A lone histidine, the only one in the target sequence, sits on a strand among small hydrophobic residues, asparagines and aspartates. This surface of a gammaproteobacterial adhesin, possibly one domain of a larger protein, was the site for a designed nanobody. All structures and binding outcomes here were computed, and none was measured.

Target: MTLFADNSVSGEYNNGGAIFAKENSTINLANVIFDSNVAGGYGGAIYSAGTNDTGAADLRVTNAVFHNNIANDGKGGAIYTINNDVYLSDDAFNNNQAYTSTSV

Starting nanobody: QVQLQESGGGLVQPGGSLRLSCAASGDVSSIFAMGWYRQSPGKQRELVATIFSNGASGHVYSVKGRFTISRENAKNAWYLQMNSLKPEDTGVYYCHAFGYDNSSSWGQGTQVTVSS

Numbering is sequential along each chain, with no antibody scheme. Changed residues are the nanobody's, and their contact partners are the target's. Each variant was compared with the parent, the best design up to that point.

In the starting model, the nanobody's Phe32 (CDR1), Phe52 (CDR2) and Phe98 (CDR3) converged on the target's Val65. Framework residue Tyr37 hydrogen-bonded to Asp35 and, with CDR3's His96, lay against that histidine, His67.

## Variant 1

The changes were Phe52Leu and His59Phe in CDR2, with Phe98Tyr and Ser103Thr in CDR3. Phe52 had covered Met1, Asn31, Val32 and Asn63 through Val65, and Phe98 had covered Ile33, Val65 and His67. His59 only grazed Leu3, and Ser103 Asn94.

Predicted binding was greatly reduced, and no reliable complex emerged. Leucine may have been too small to replace the broad ring at 52, though any of the four changes could have contributed.

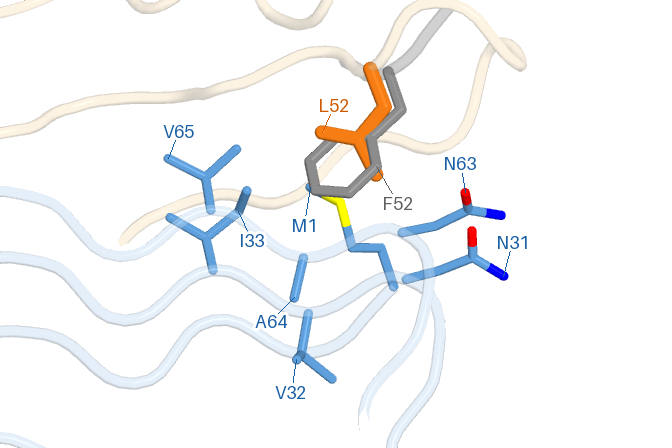
Phe52Leu near Met1, Asn31 and Val65, with the old side chain gray, the new one orange and target residues blue. Dashes in these pictures mark polar contacts in a single prediction; a bond that most other predictions lack is treated as absent in the text.

## Variant 2

Ala33Val enlarged a CDR1 residue that brushed Val65. Asn102Gly removed a CDR3 side chain that rested on Phe93 and hydrogen-bonded to its backbone.

The pair was predicted to impair binding severely. The model could not place the nanobody with confidence, leaving no contacts to explain why.

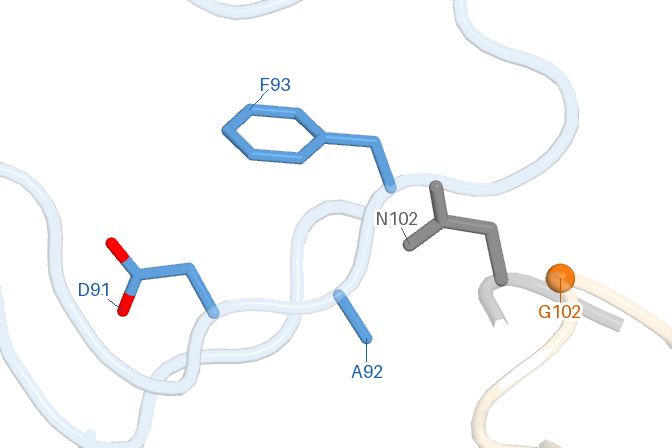
Asn102Gly beside the target's Asp91, Ala92 and Phe93.

## Variant 3

Phe98Val took the ring off Ile33, Val65 and His67. It came with Ser57Ala in CDR2 and Ser103Arg, at positions that scarcely reached Met1 and Asn94, respectively.

Predicted binding was improved, and this became the parent. Val98 lay against Asn94, while Ala57 and Arg103 stayed peripheral. The nanobody's Phe32 lost contact with Asp90, and its Leu47 with Leu3. A smaller residue at 98 may have let CDR3 settle more comfortably, but that change was not isolated.

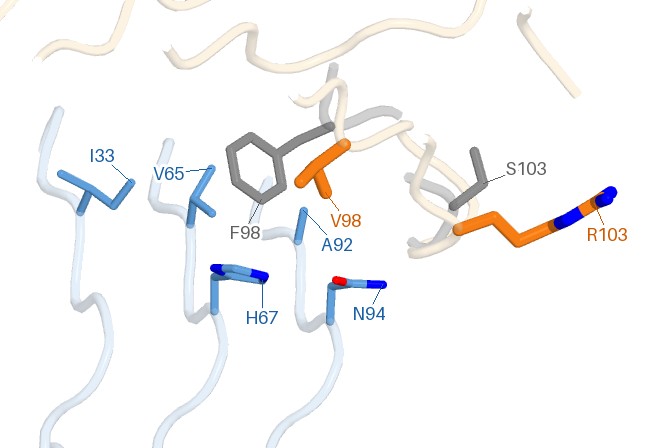
Phe98Val and Ser103Arg with the target's Ile33, Val65, His67 and Asn94.

## Variant 4

Phe52Gln, Ala56Met and Gly58Trp reworked CDR2, alongside Asn102Ile. Besides the Phe52 patch and the Asn102 bond to Phe93, these affected Ala56's packing on Met1 and Asn31 and Gly58's faint contact with Met1 and Leu3.

The variant was far less likely to bind, by the model, and had no dependable pose. Losing the aromatic face at 52 or forcing tryptophan into a glycine's space could each account for that.

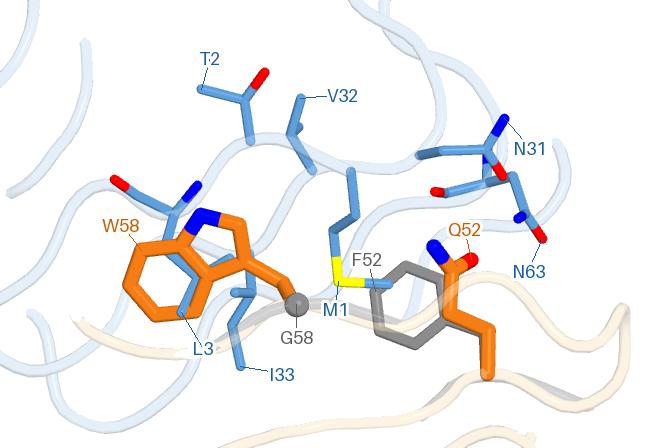
Phe52Gln and Gly58Trp superposed on the parent's pose, near the target's Met1, Leu3 and Asn31.

## Variant 5

Thr50Val and Gly58His in CDR2 were combined with His96Arg and Val98Trp. Thr50 had touched Ile33, His96 His67, and Val98 Asn94, while Gly58 skimmed Met1 and Leu3.

These changes were predicted to destabilize the complex badly, and no convincing arrangement was found. Three of them added considerable bulk, so crowding was a plausible cause.

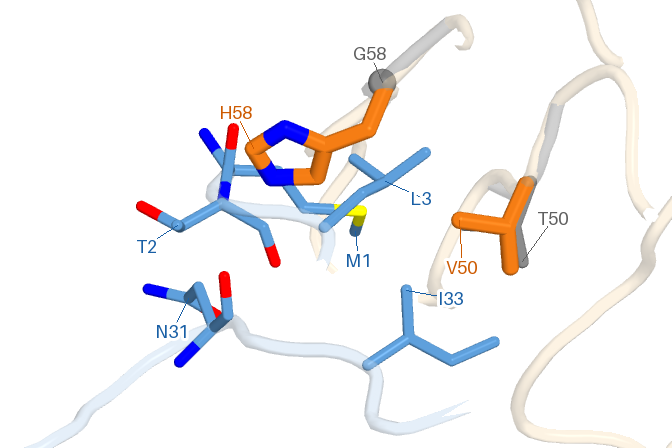
Gly58His and Thr50Val superposed on the parent's pose, near the target's Met1, Leu3 and Ile33.

## Variant 6

Asn54Tyr, Ala57Met and Gly58Tyr all fell in CDR2. Asn54 had hydrogen-bonded to Asn31, and the other two lay at the fringe of the target's N-terminus.

This variant underperformed heavily in silico, with no trustworthy pose. Like the two previous replacements of Gly58, it suggested little room there, although each had other changes alongside.

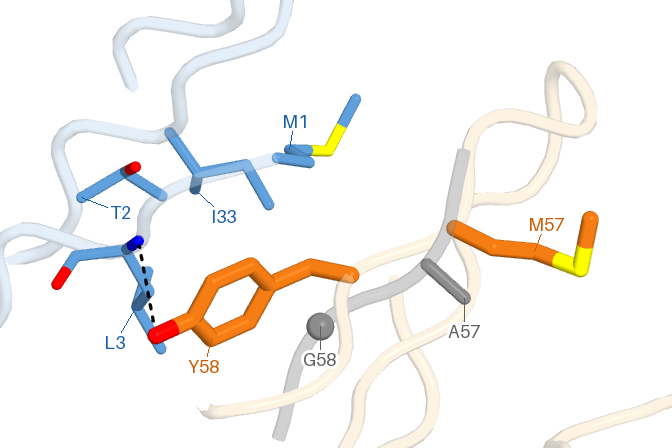
Gly58Tyr and Ala57Met near the target's Met1, Thr2, Leu3 and Ile33.

## Variant 7

Phe32Lys replaced a ring lying across Asn63, Ala64, Val65 and Ala92. Ala33Val and Ala57Lys altered light contacts with Val65 and Met1, and Asn102Gly removed the side-chain bond to Phe93.

Predicted binding fell sharply. Without a credible complex, the loss could not be traced to any one residue.

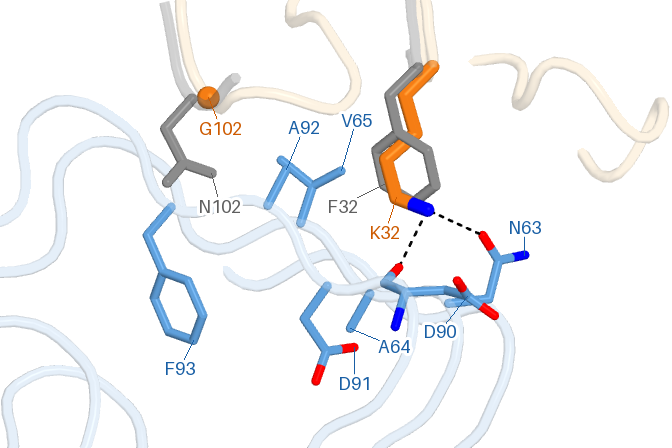
Phe32Lys and Asn102Gly with the target's Asn63, Val65, Asp90 and Phe93.

## Variant 8

Phe32Lys and Asn102Gly were next made on their own, again removing the ring over Val65 and Ala92 and the amide against Phe93.

Together they were predicted to improve binding, giving a new parent. Lys32 still packed on Val65 and Ala92, but also hydrogen-bonded to Asn63 and the Asp90 backbone and formed a salt bridge with Asp90. Lysine seemed well suited, offering a hydrocarbon stem to the nonpolar patch and a charge to its acidic rim. Gly102 kept a backbone bond to Asn94, and the nanobody's Val98 gained contact with Val65. Variant 7's setback therefore arose from adding Ala33Val, Ala57Lys or both to this pair.

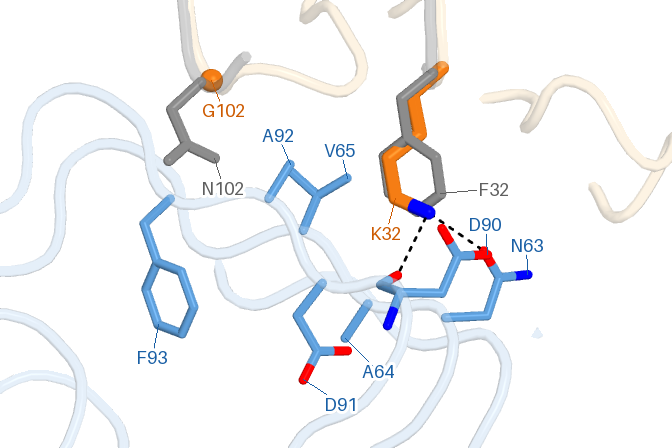
Phe32Lys and Asn102Gly with the target's Asn63, Val65, Asp90 and Phe93.

## Variant 9

Gly99Phe and Tyr100Arg changed neighbouring CDR3 residues. Both had been just within reach of Ala92, and Tyr100 of Asp90 too.

Predicted binding was essentially unchanged, so the parent stayed. Phe99 remained marginal, Arg100 formed a salt bridge with Asp90, and the nanobody's Phe52 reached Ile33. A second positive charge may have added little where Lys32 already paired with that aspartate.

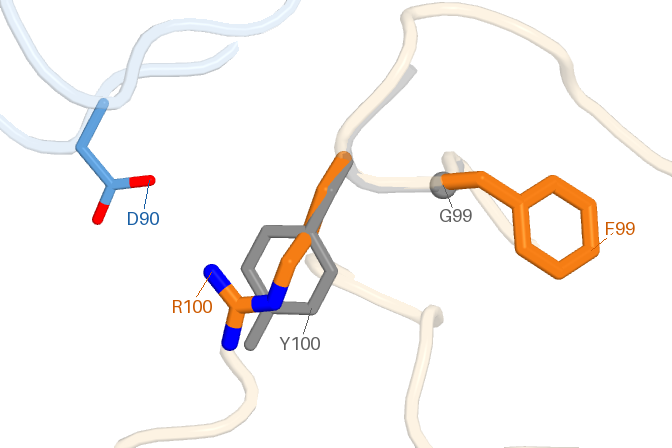
Tyr100Arg and Gly99Phe with the target's Asp90.

## Variant 10

Val98Phe restored the ring where valine touched Val65. Ala33Val, Ala57Thr and Tyr100Arg altered glancing contacts with Val65, Met1 and the Asp90 loop, respectively.

The combination was predicted to impair binding greatly. Phe98 regained Ile33, Val65 and His67, and Val33 met Val65, but Thr57 had no steady partner and Arg100 made no salt bridge. The nanobody's Tyr37, Thr50 and Phe52 lost packing on His67, Met1 and Val65, respectively. The ring may have gained its contacts at its neighbours' expense.

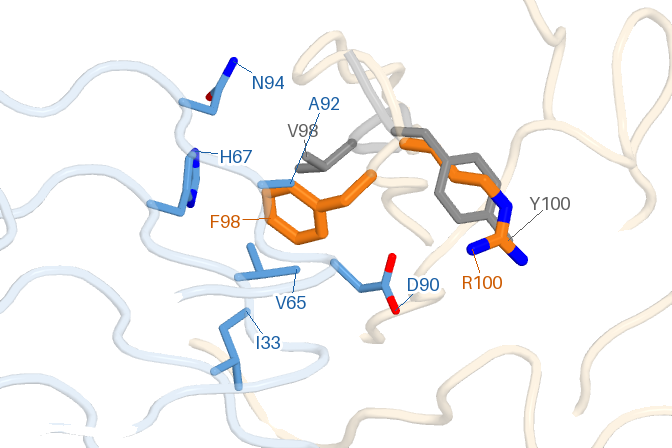
Val98Phe and Tyr100Arg with the target's Ile33, Val65, His67 and Asp90.

## Variant 11

Lys32Leu removed the partner of Asn63 and Asp90, and Val98Lys put a charge where valine met Val65. Tyr100Leu changed a fringe contact with Asp90 and Ala92, and Ser104Gly deleted a hydroxyl from the residue bonded to Asn94.

By the model, binding became much less likely, and no pose was well defined. Lost polar anchors and a charge against a nonpolar patch were both reasonable suspects.

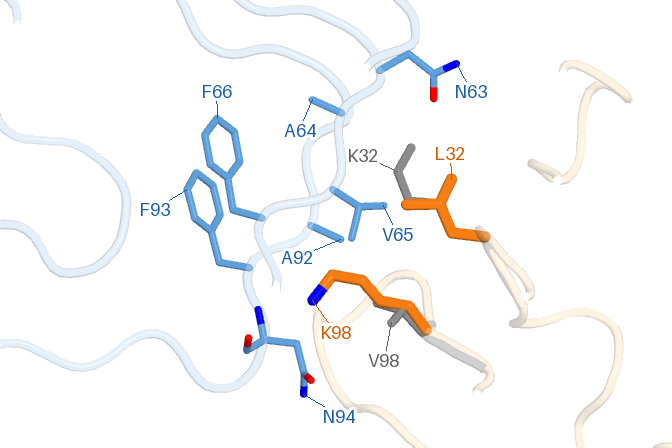
Lys32Leu and Val98Lys superposed on the parent's pose, near the target's Asn63, Val65 and Ala92.

## Variant 12

Lys32Phe and Gly102Asn reversed variant 8 at the Asp90 and Asn94 contacts. Ala56Ser and Ala57Thr added hydroxyls, the first against Met1 and Asn31, the second barely within range of Met1.

Predicted binding was much reduced, with no reliable placement. Losing the salt bridge probably mattered, but variant 3 had docked with Phe32 and Asn102, which also cast suspicion on the two CDR2 changes.

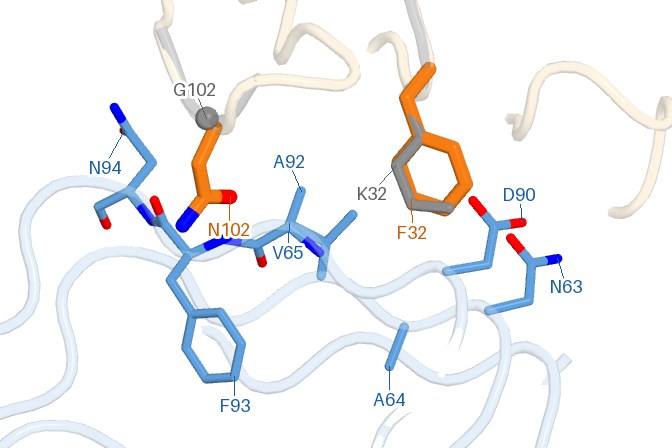
Lys32Phe and Gly102Asn superposed on the parent's pose, near the target's Asn63, Asp90 and Phe93.

## Variant 13

Ala56Leu enlarged the residue resting on Met1 and Asn31. Ala33Val and Tyr100Arg revisited the slight contacts with Val65 and the Asp90 loop.

In silico, this variant performed about as well as the parent, which was kept. Leu56 held both partners, Val33 packed on Val65, and Arg100 stayed peripheral. Elsewhere on the nanobody, Thr50 gained Leu3, Val98 gained Asn94 and Phe52 traded Val65 for Ile33, while Leu47 lost Ile33 and Asn54 its bond to Asn31. Gains and losses apparently cancelled.

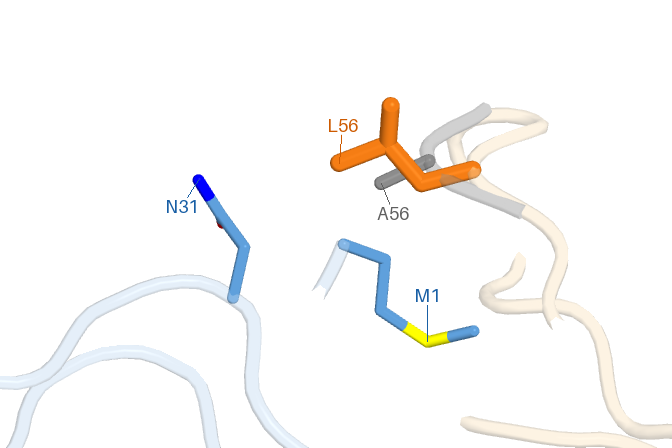
Ala56Leu with the target's Met1 and Asn31.

## Variant 14

Ala33Val and Ala56Leu, facing Val65 and the Met1–Asn31 patch, were now joined by Gly99Phe and Gly102Ser. Gly99 had grazed Ala92, and Gly102 had offered only a backbone bond to Asn94.

The set was predicted to stabilize the complex and became the parent. Ser102 kept that bond, packed on Ala92 and hydrogen-bonded to the Phe93 backbone. Val33 lay on Val65, Leu56 on Asn31, and Phe99 stayed marginal, with surrounding contacts shifting much as in variant 13. Since the other three changes had appeared in neutral variants, serine's compact fit against the strand was the likeliest source of the gain, though it was never tested alone.

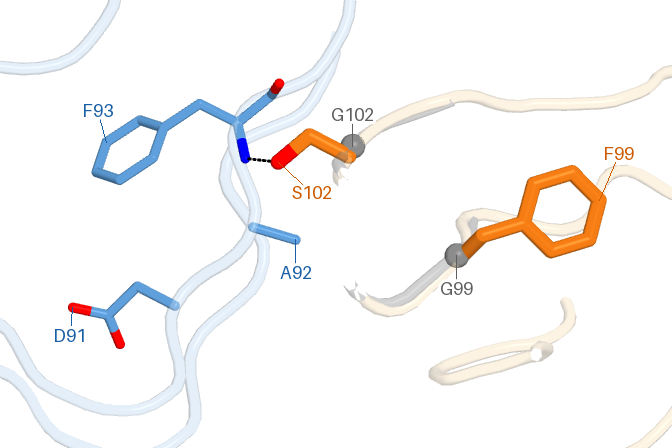
Gly102Ser and Gly99Phe beside the target's Asp91, Ala92 and Phe93.

## Variant 15

Leu56Ala shortened the side chain on Asn31, Ser102Gly removed the one on Ala92 and Phe93, and Ser104Asp replaced a hydrogen-bonding partner of Asn94.

The variant underperformed in silico. Ala56 touched Met1 instead, Gly102 kept only its backbone bond, and Asp104 met Asn94 without bonding. The nanobody's Glu46 was no longer close to the like-charged Asp6, but two lost hydrogen bonds probably outweighed that relief.

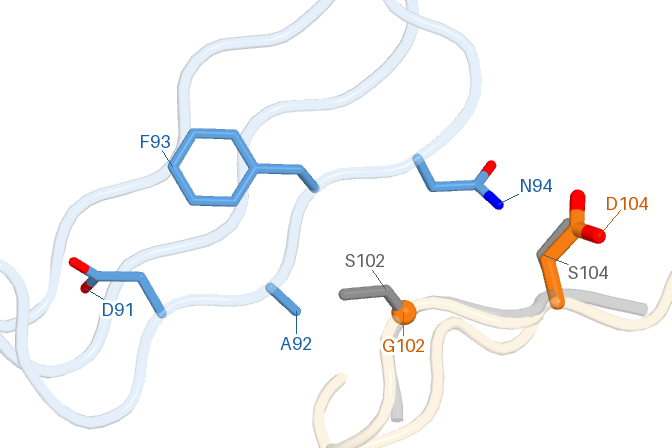
Ser102Gly and Ser104Asp with the target's Ala92, Phe93 and Asn94.

## Variant 16

Thr50Ala trimmed a residue packed on Met1, Leu3 and Ile33. Phe52Tyr added a hydroxyl to the ring spanning Met1, Asn31 through Ile33 and Asn63, and Tyr100Ser shrank a residue barely reaching Asp90.

Predicted binding was reduced. Tyr52 gained hydrogen bonds to the backbones of the target's Val32 and Asn63, but Ala50 hardly reached its three partners and Ser100 had none. The lost packing, or the cost of burying a hydroxyl, may have exceeded the new bonds' worth.

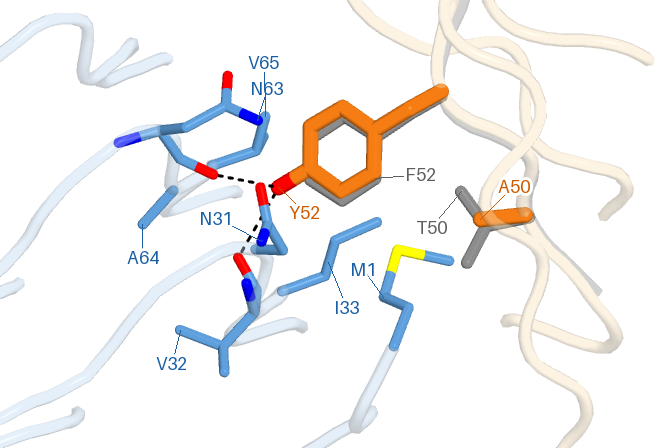
Phe52Tyr and Thr50Ala with the target's Met1, Val32, Ile33 and Asn63.

## Variant 17

Val98Phe enlarged the residue on Val65, while Ser102Gly and Ser104Asp replaced the serines bonded to the Phe93 backbone and Asn94.

These changes were predicted to destabilize the complex markedly. Phe98 spread across Val65, His67 and Ala92 through Asn94, and the nanobody's Val33 reached the target's Ile33, but both serines' side-chain bonds disappeared. The drop exceeded that of variant 15, which shared the serine changes but also carried Leu56Ala, again suggesting that the ring fitted poorly despite its many contacts.

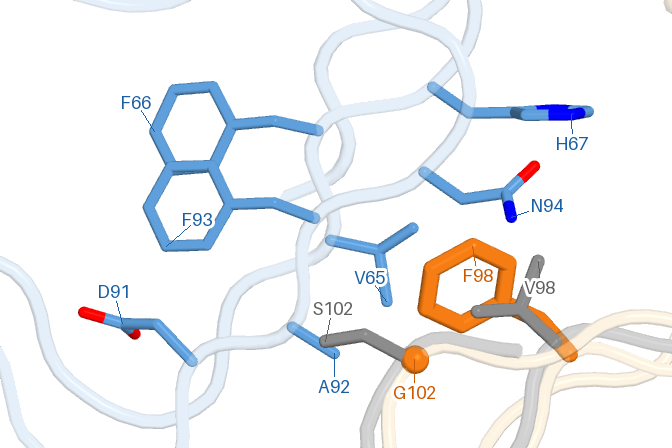
Val98Phe and Ser102Gly with the target's Val65, His67, Phe93 and Asn94.

## The resulting design

Variant 14 was the best overall, with a confidently modelled interface and predicted binding far better than at the start. It carried Phe32Lys, Ala33Val, Ala56Leu, Ser57Ala, Phe98Val, Gly99Phe, Asn102Ser and Ser103Arg.

Final nanobody: QVQLQESGGGLVQPGGSLRLSCAASGDVSSIKVMGWYRQSPGKQRELVATIFSNGLAGHVYSVKGRFTISRENAKNAWYLQMNSLKPEDTGVYYCHAVFYDSRSSWGQGTQVTVSS

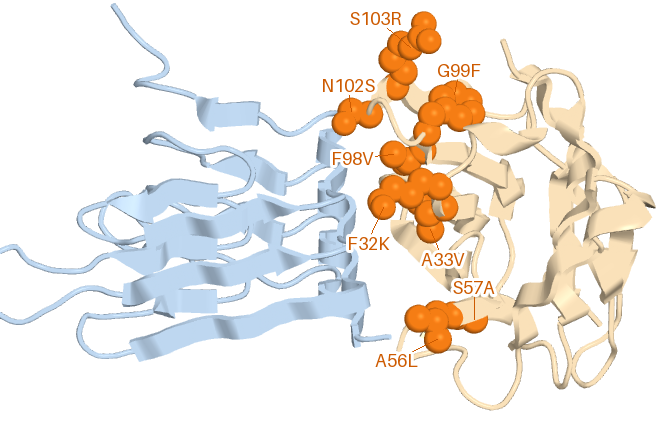
The final complex, with the target pale blue, the nanobody pale orange and side chains that differ from the start as orange spheres.

## What this target wants

The predictions favored compact packing at the centre of the site and well-placed polar groups around it. On the nanobody, that meant valine at 98 against the target's Val65, with valine at 33 tolerated beside it, and lysine at 32 reaching Asn63 and Asp90. Small hydroxyl side chains at 102 and 104 suited the Phe93 backbone and Asn94. Phe52 and Thr50 covered the patch around Met1 and Ile33, while Tyr37 and His96 held His67 and Tyr37 and Leu47 met Asp35.

The predictions disfavored variants with bulky or charged residues at 98, large ones at 58, nonaromatic ones at 52, or anything larger than alanine replacing it at 57, though all these came with other changes. An extra positive charge near Asp90 brought no evident benefit, and additional contacts did not by themselves improve predicted binding.